# Mutating a nanobody against a Clostridiaceae protein

An arginine stood on a strand of the target site, its long, positively charged side chain close to a lysine and a group of hydrophobic residues. The target was a glycosyl hydrolase 115 C-terminal domain-containing protein from Clostridiaceae, and the binder was a nanobody (VHH). All structures and binding outcomes described here were computed rather than measured.

Target sequence: MDVAIKFPICNIIACEDIAINSEQKMYICNPFTGSSGKIMKRFFTYTVIQGIPNGEQIFKIQLLDSGNKLVKQTDETKVKVEENLIRAKTQWTNIMFQQSGEHSLRVLLKCNNFFEVIGSSNLYIK

Starting nanobody: DVQLVESGGGLVQPGGSLRLSCAASGRAVSSSTMGWFRQAPGKAREFVVAILANGQTLDAVSLEGRFTISRDNAKNTVYLQINSLRPEDTAVYYCASNTLGRFDVPISPDDYDYWGQGTLVTVSS

Modelled complex:
Amino acid sequence: MDVAIKFPICNIIACEDIAINSEQKMYICNPFTGSSGKIMKRFFTYTVIQGIPNGEQIFKIQLLDSGNKLVKQTDETKVKVEENLIRAKTQWTNIMFQQSGEHSLRVLLKCNNFFEVIGSSNLYIK
Amino acid sequence: DVQLVESGGGLVQPGGSLRLSCAASGRAVSSSTMGWFRQAPGKAREFVVAILANGQTLDAVSLEGRFTISRDNAKNTVYLQINSLRPEDTAVYYCASNTLGRFDVPISPDDYDYWGQGTLVTVSS
């Protein structure tokens, strides 16, 4: 039985790198909203999901092209959530875009046996 | 300073179970992110399961819930329970730790600073 809950807030940011120093300070390096080239050898996304219910949650991230076709997605990750929060660093490698235009990064959470998009960010590929 | 020693690997039959142990020293497992990875011959090191200091656990959905992490804070040890073993589970299994995590989904090897030497699990009839 699913419990009716407040819809979580999800933000996702693309960037060239993410670092954490010894004082646990995080650096999001060169965040971006697009690319002038169709090949990206490596980039990162930082994803924050707030207000997610505790307990078992399954999520994934998809990169879709301008025609809403899947370019790449992460494996599904099952997290036994504590503290109503997920903060995730995701590495993307060897991405070759076949289309120009507005692409999207979508964060999906498994609800009631179906994945629902809970957040997104656009990437414009020239 | 942090040392991790895995044990419990060996030869097992398909469908069997195995429990691996990772004894930690130099830092408490209760204040660390602890993870298990595996590396099959000719393949990249693959995330299996992790437990964060706050008790949050994660596992790869593709492994179908057959792998469970637990910890015993009094013994400063984490465990990997492997059930319904298959030949494709044959790999060297590594324990890893990170004490400076700000991420709740540490599924990449670069999220971990310390590594054990590994223990071999072979699944064959």

Numbering runs sequentially along each chain, not by an antibody scheme, and residues belong to the nanobody unless marked as the target's. In the starting model, CDR3 met that arginine, target R87, while CDR2 and framework residue V61 ran alongside target residues 76–82. Each mutant was built on and compared with the baseline, the best design up to that point.

## 1. L58F

L58F was expected to reduce affinity sharply. In CDR2, L58 had rested against target V79, but the mutant could not be placed reliably on the target. Both side chains are hydrophobic, and the contacts did not reveal why the ring fared poorly in this sequence. The starting design remained the baseline.

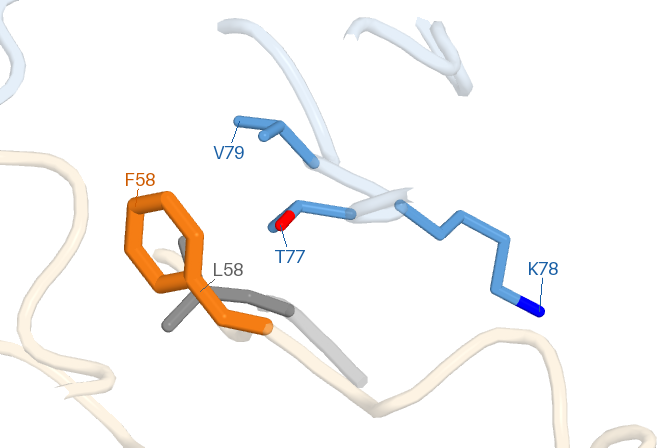
L58F beside target T77, K78 and V79, with the old side chain gray, the new one orange and target residues blue. Each close-up shows one of several predicted models, with close polar atoms joined by dashes; the text follows the consensus of the predictions, so the two can differ.

## 2. N54D/G55P

The CDR2 pair N54D/G55P was predicted to be very harmful and was dropped. N54 had only grazed target E82 and E83, and G55 had brushed target E82. No dependable binding arrangement emerged for the mutant. Aspartate may have repelled the glutamates, or proline may have restricted a turn that needed glycine's flexibility.

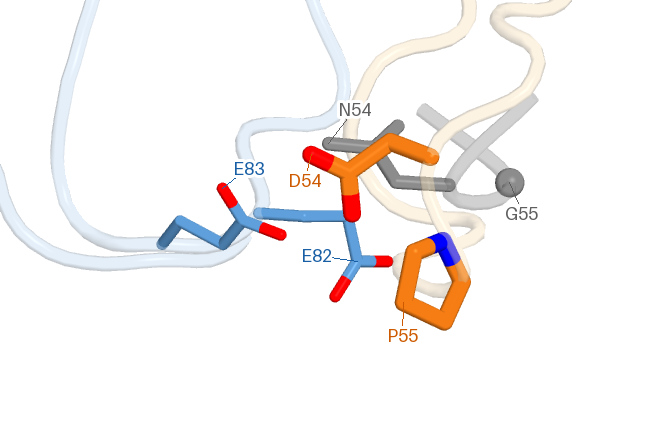
N54D/G55P, overlaid on the earlier design's pose, near target E82 and E83.

## 3. Q56M/R102S

Q56M/R102S was expected to hurt considerably, so the baseline stood. Q56 had lain along target residues 79–82, hydrogen bonding to the backbone of target E82. R102 had touched target I20 and bonded to the backbone of target Q24. Methionine lacks glutamine's amide and serine lacks arginine's reach, so either could have contributed, although the mutant's placement was uncertain.

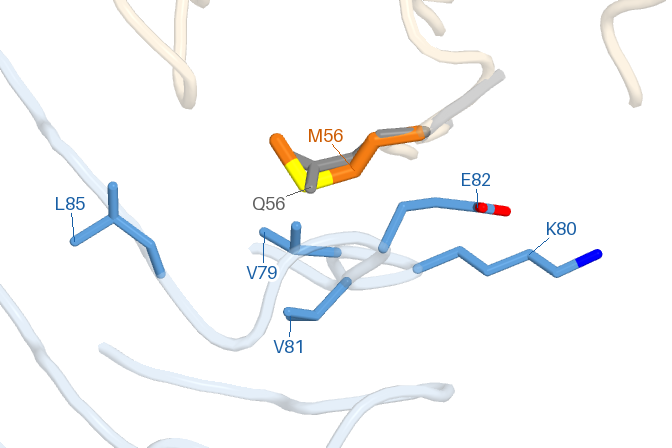
Q56M with target V79, K80, V81, E82 and L85.

## 4. Q56G/D104E

A large loss of affinity was predicted for Q56G/D104E, which was discarded. Glycine removed the Q56 side chain, while glutamate lengthened a residue that had formed a salt bridge and backbone hydrogen bonds with target R87. Preserving the charge did not secure a convincing complex, but the effects of the two mutations could not be separated.

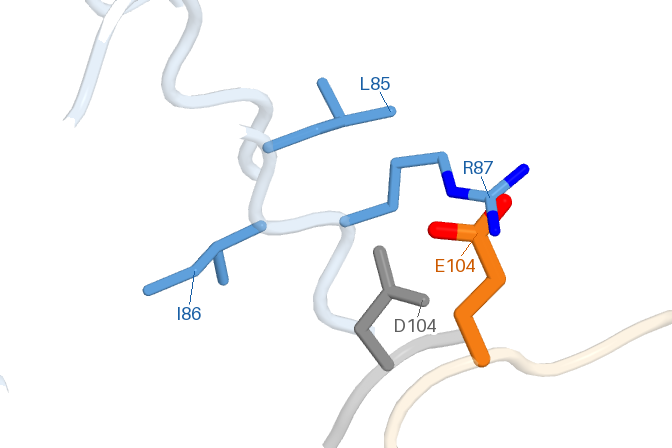
D104E, overlaid on the earlier design's pose, with target L85, I86 and R87.

## 5. P106R/S108N

P106R/S108N was expected to enhance affinity and became the baseline. Neither original CDR3 residue had made lasting contact with the target. R106 now sat near the like-charged target K89, and N108 just reached target Q91, which hardly explained the gain.

The wider interface shifted, however. D104 gained a hydrogen bond to target Y46, Q56 bonded to the backbone of target L85, and L58 met target T77. Meanwhile, F103 left target I18, I20 and M26. The pair may have acted by reshaping CDR3.

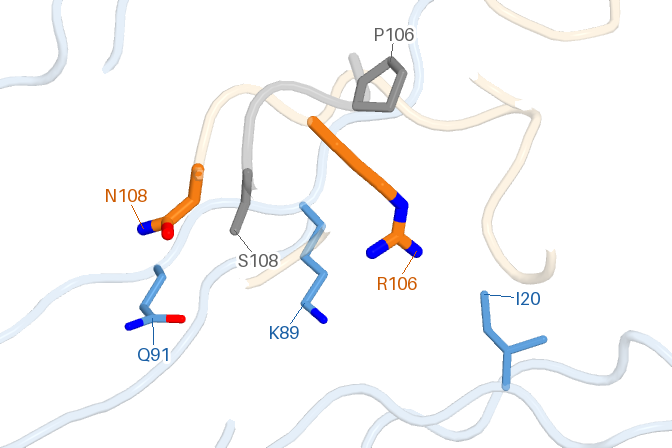
P106R/S108N with target I20, K89 and Q91.

## 6. D59N/D110F

D59N/D110F was predicted to be severely harmful and was not kept. D59 had paired with the backbone of target K78 and formed a salt bridge with its side chain, whereas D110 had only skimmed target Q91. The mutant had no well-defined position on the target. Loss of the salt bridge was a plausible cause, though the bulky F110 could also have mattered.

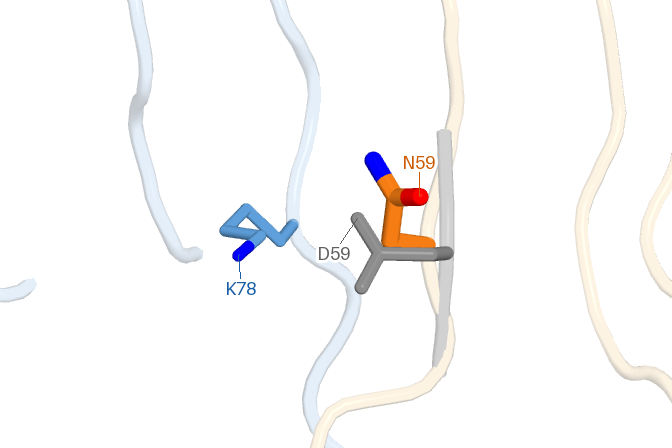
D59N, overlaid on the earlier design's pose, beside target K78.

## 7. L100N/D104Y

L100N/D104Y was expected to reduce affinity greatly, leaving the baseline unchanged. L100 had packed against target I20, which N100 scarcely reached. Y104 lay against target I20, M26, Y46 and R87, but lacked aspartate's hydrogen bond to target Y46 and salt bridge to target R87. Q56 also lost contacts with target V81 and L85. The added aromatic packing apparently could not repay these losses.

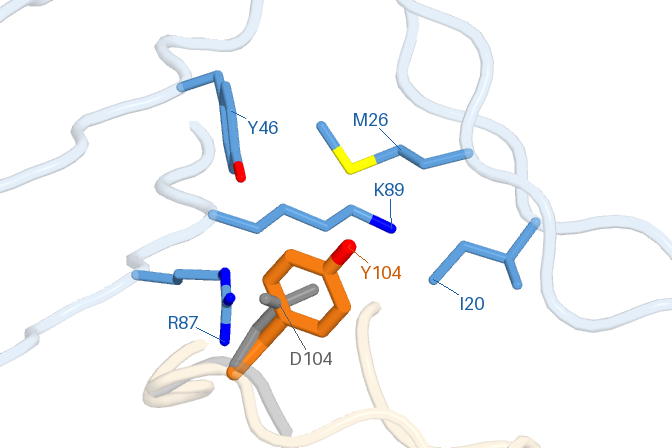
D104Y among target I20, M26, Y46, R87 and K89.

## 8. D104F/V105I

Predicted to hurt badly, D104F/V105I was also set aside. Phenylalanine could not reproduce the polar bonds of D104 to target Y46 and R87. Isoleucine enlarged V105, which had sat against target A88 while pairing with the backbone of target R87 and K89. Without a trustworthy model of the mutant complex, both lost charge and crowding remained possible causes.

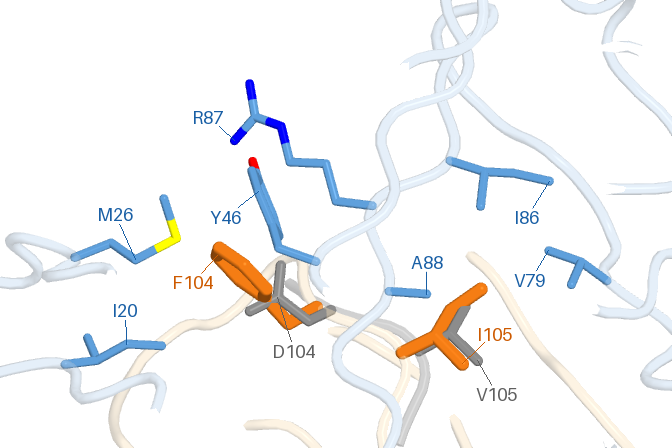
D104F/V105I with target residues including Y46, V79, R87 and A88.

## 9. N98S

N98S was predicted to be strongly harmful and was rejected. Neither asparagine nor serine at this position engaged the target steadily. Even so, L58 lost its packing with target T77, D104 its packing with target Y46, and V105 its backbone bond to target K89. These indirect losses suggested that N98 supported the shape of CDR3.

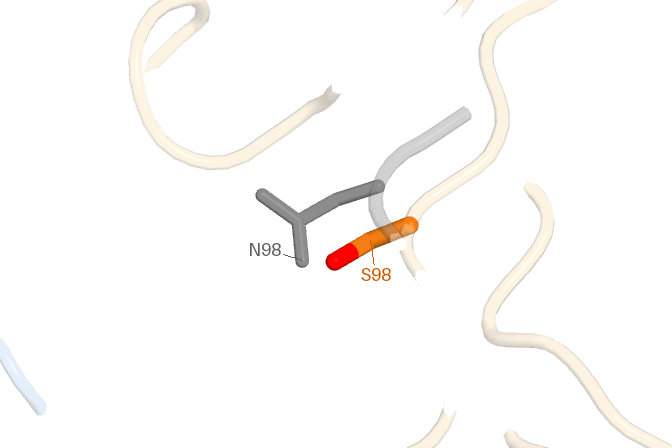
N98S, with no target residue near enough to be drawn.

## 10. A53G

A53G was expected to help and was carried forward. This CDR2 position had no persistent target contact before or after, so the contacts did not explain the result. Removing the methyl group may have let the loop settle more comfortably.

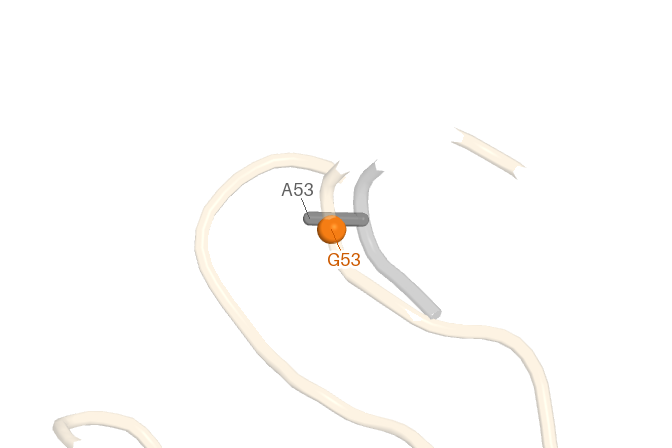
A53G, with no target residue near enough to be drawn.

## 11. Q56R/F103Y

Q56R/F103Y was expected to lower affinity substantially, and the baseline was retained. R56 exchanged glutamine's hydrogen bond to the backbone of target L85 for one to that of target E82, and added a salt bridge to target E83. Position 103 stayed peripheral, with tyrosine brushing target Q24 as well as target R87. A new salt bridge was thus no guarantee of a better prediction, and the contacts left the decline unexplained.

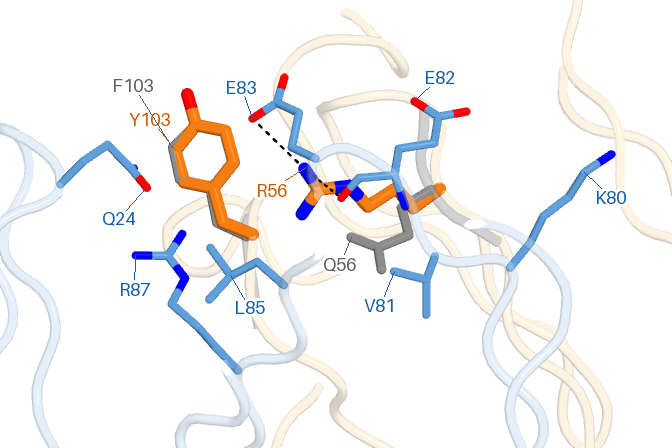
Q56R/F103Y with target residues including Q24, E82, E83, L85 and R87.

## 12. D59R/D111Q

D59R/D111Q was predicted to be highly harmful and went no further. D59 and D111 had formed salt bridges with target K78 and K89, respectively. The mutations reversed one charge and erased the other, and no credible complex resulted. These target lysines probably favored acidic partners, although neither mutation was tested alone.

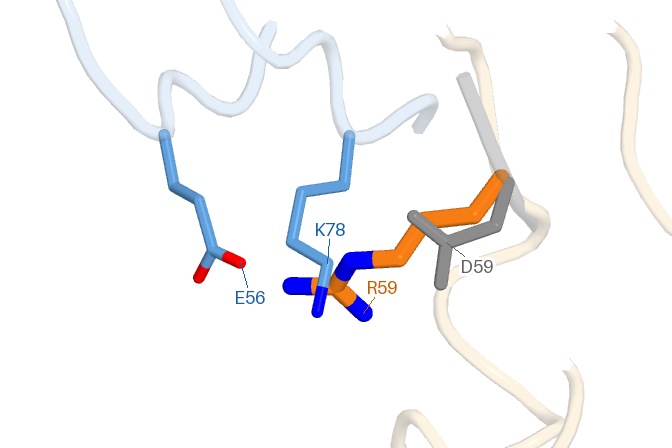
D59R, overlaid on the earlier design's pose, with target E56 and K78.

## 13. T33V/L58F

T33V/L58F was predicted to be helpful and became the baseline. Position 33 in CDR1 made no steady target contact in either form. F58 kept leucine's packing against target T77 and V79, and V105 gained contact with target F59.

L58F alone had been predicted to be very harmful in the starting design. Its effect therefore seemed to depend on context: T33V, the previously adopted mutations, or both may have accommodated the ring.

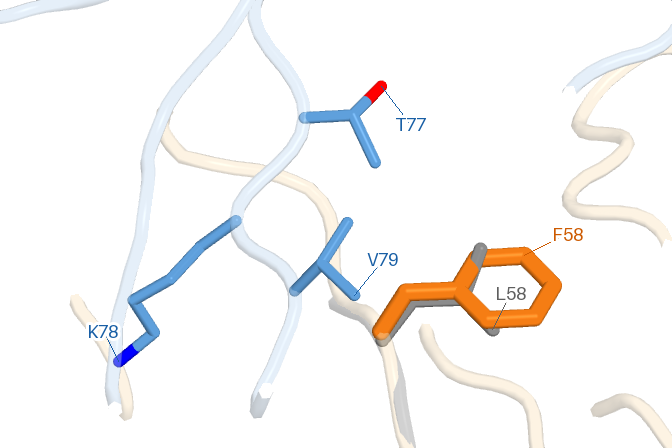
L58F beside target T77, K78 and V79.

## 14. T99S/G101L

A steep fall in affinity was expected from T99S/G101L, which was not adopted. The backbone of T99 had hydrogen bonded to target Q24, and G101 had lightly touched target I20 and Q24. Neither replacement held a contact. R106 no longer lay close to target K89, but any relief from repulsion was apparently outweighed, perhaps by a change in loop shape.

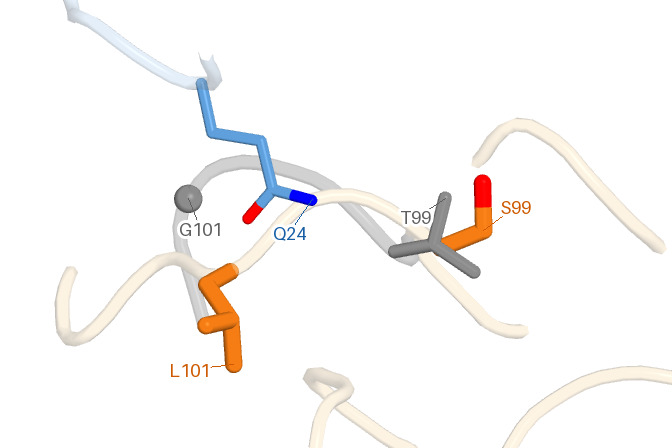
T99S/G101L near target Q24, with the old binder overlaid on the new pose.

## 15. R102L/I107F

R102L/I107F was expected to hurt markedly, so the baseline stayed. L102 preserved packing against target Q24 and added a hydrogen bond to it through its own backbone. I107 had grazed target D75 and T77, whereas F107 leaned on target T74. V105 lost its contact with target F59, which may have cost more than the new contacts supplied.

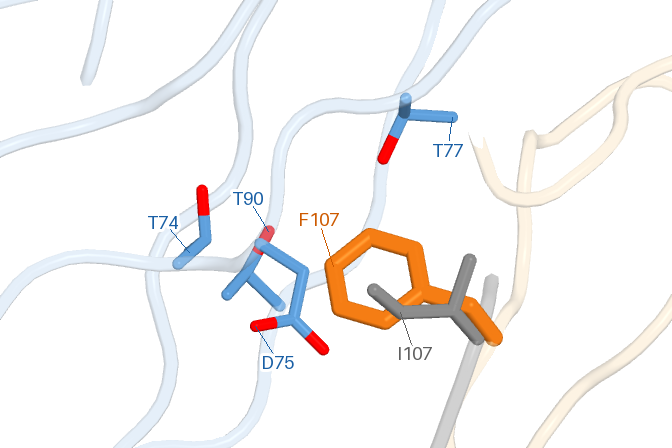
I107F with target T74, D75, T77 and T90.

## The final design and what the target favored

The best design was mutant 13, carrying T33V/A53G/L58F/P106R/S108N. It was predicted to bind far better than the starting nanobody, and its interface was modelled with confidence.

Final nanobody: DVQLVESGGGLVQPGGSLRLSCAASGRAVSSSVMGWFRQAPGKAREFVVAILGNGQTFDAVSLEGRFTISRDNAKNTVYLQINSLRPEDTAVYYCASNTLGRFDVRINPDDYDYWGQGTLVTVSS

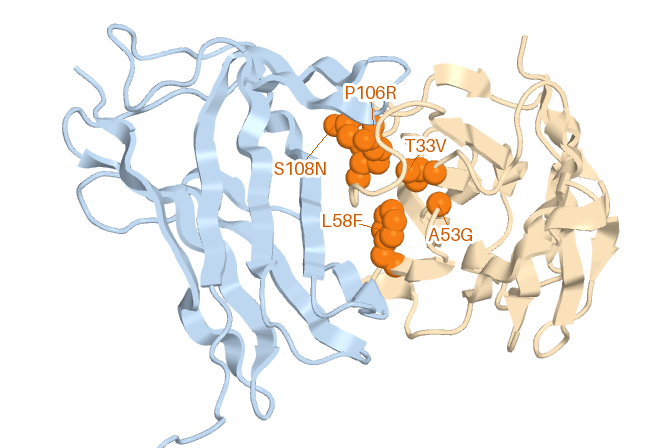
The whole final complex, with the target pale blue, the binder pale orange and side chains that differ from the start as orange spheres.

The predictions favored a binder that paired its backbone with two stretches of the target: T57, D59 and V61 with target K80, K78 and E76, and V105 with target R87 and K89. They also favored aspartates at 59, 104 and 111, facing target K78, R87 and K89, with D104 additionally bonding to target Y46.

Hydrophobic side chains completed the preferred interface, with F58 on target T77 and V79, V61 on target I58, L100 on target I20, and V105 on target F59 and A88. Behind these contacts, single mutations supported glycine at 53 and asparagine at 98.

The predictions argued against replacing those aspartates, substituting Q56 or R102, or putting proline at 55 or leucine at 101, although all of that evidence came from paired mutations. Overall, they favored preserving backbone pairing and charge complementarity over adding isolated contacts.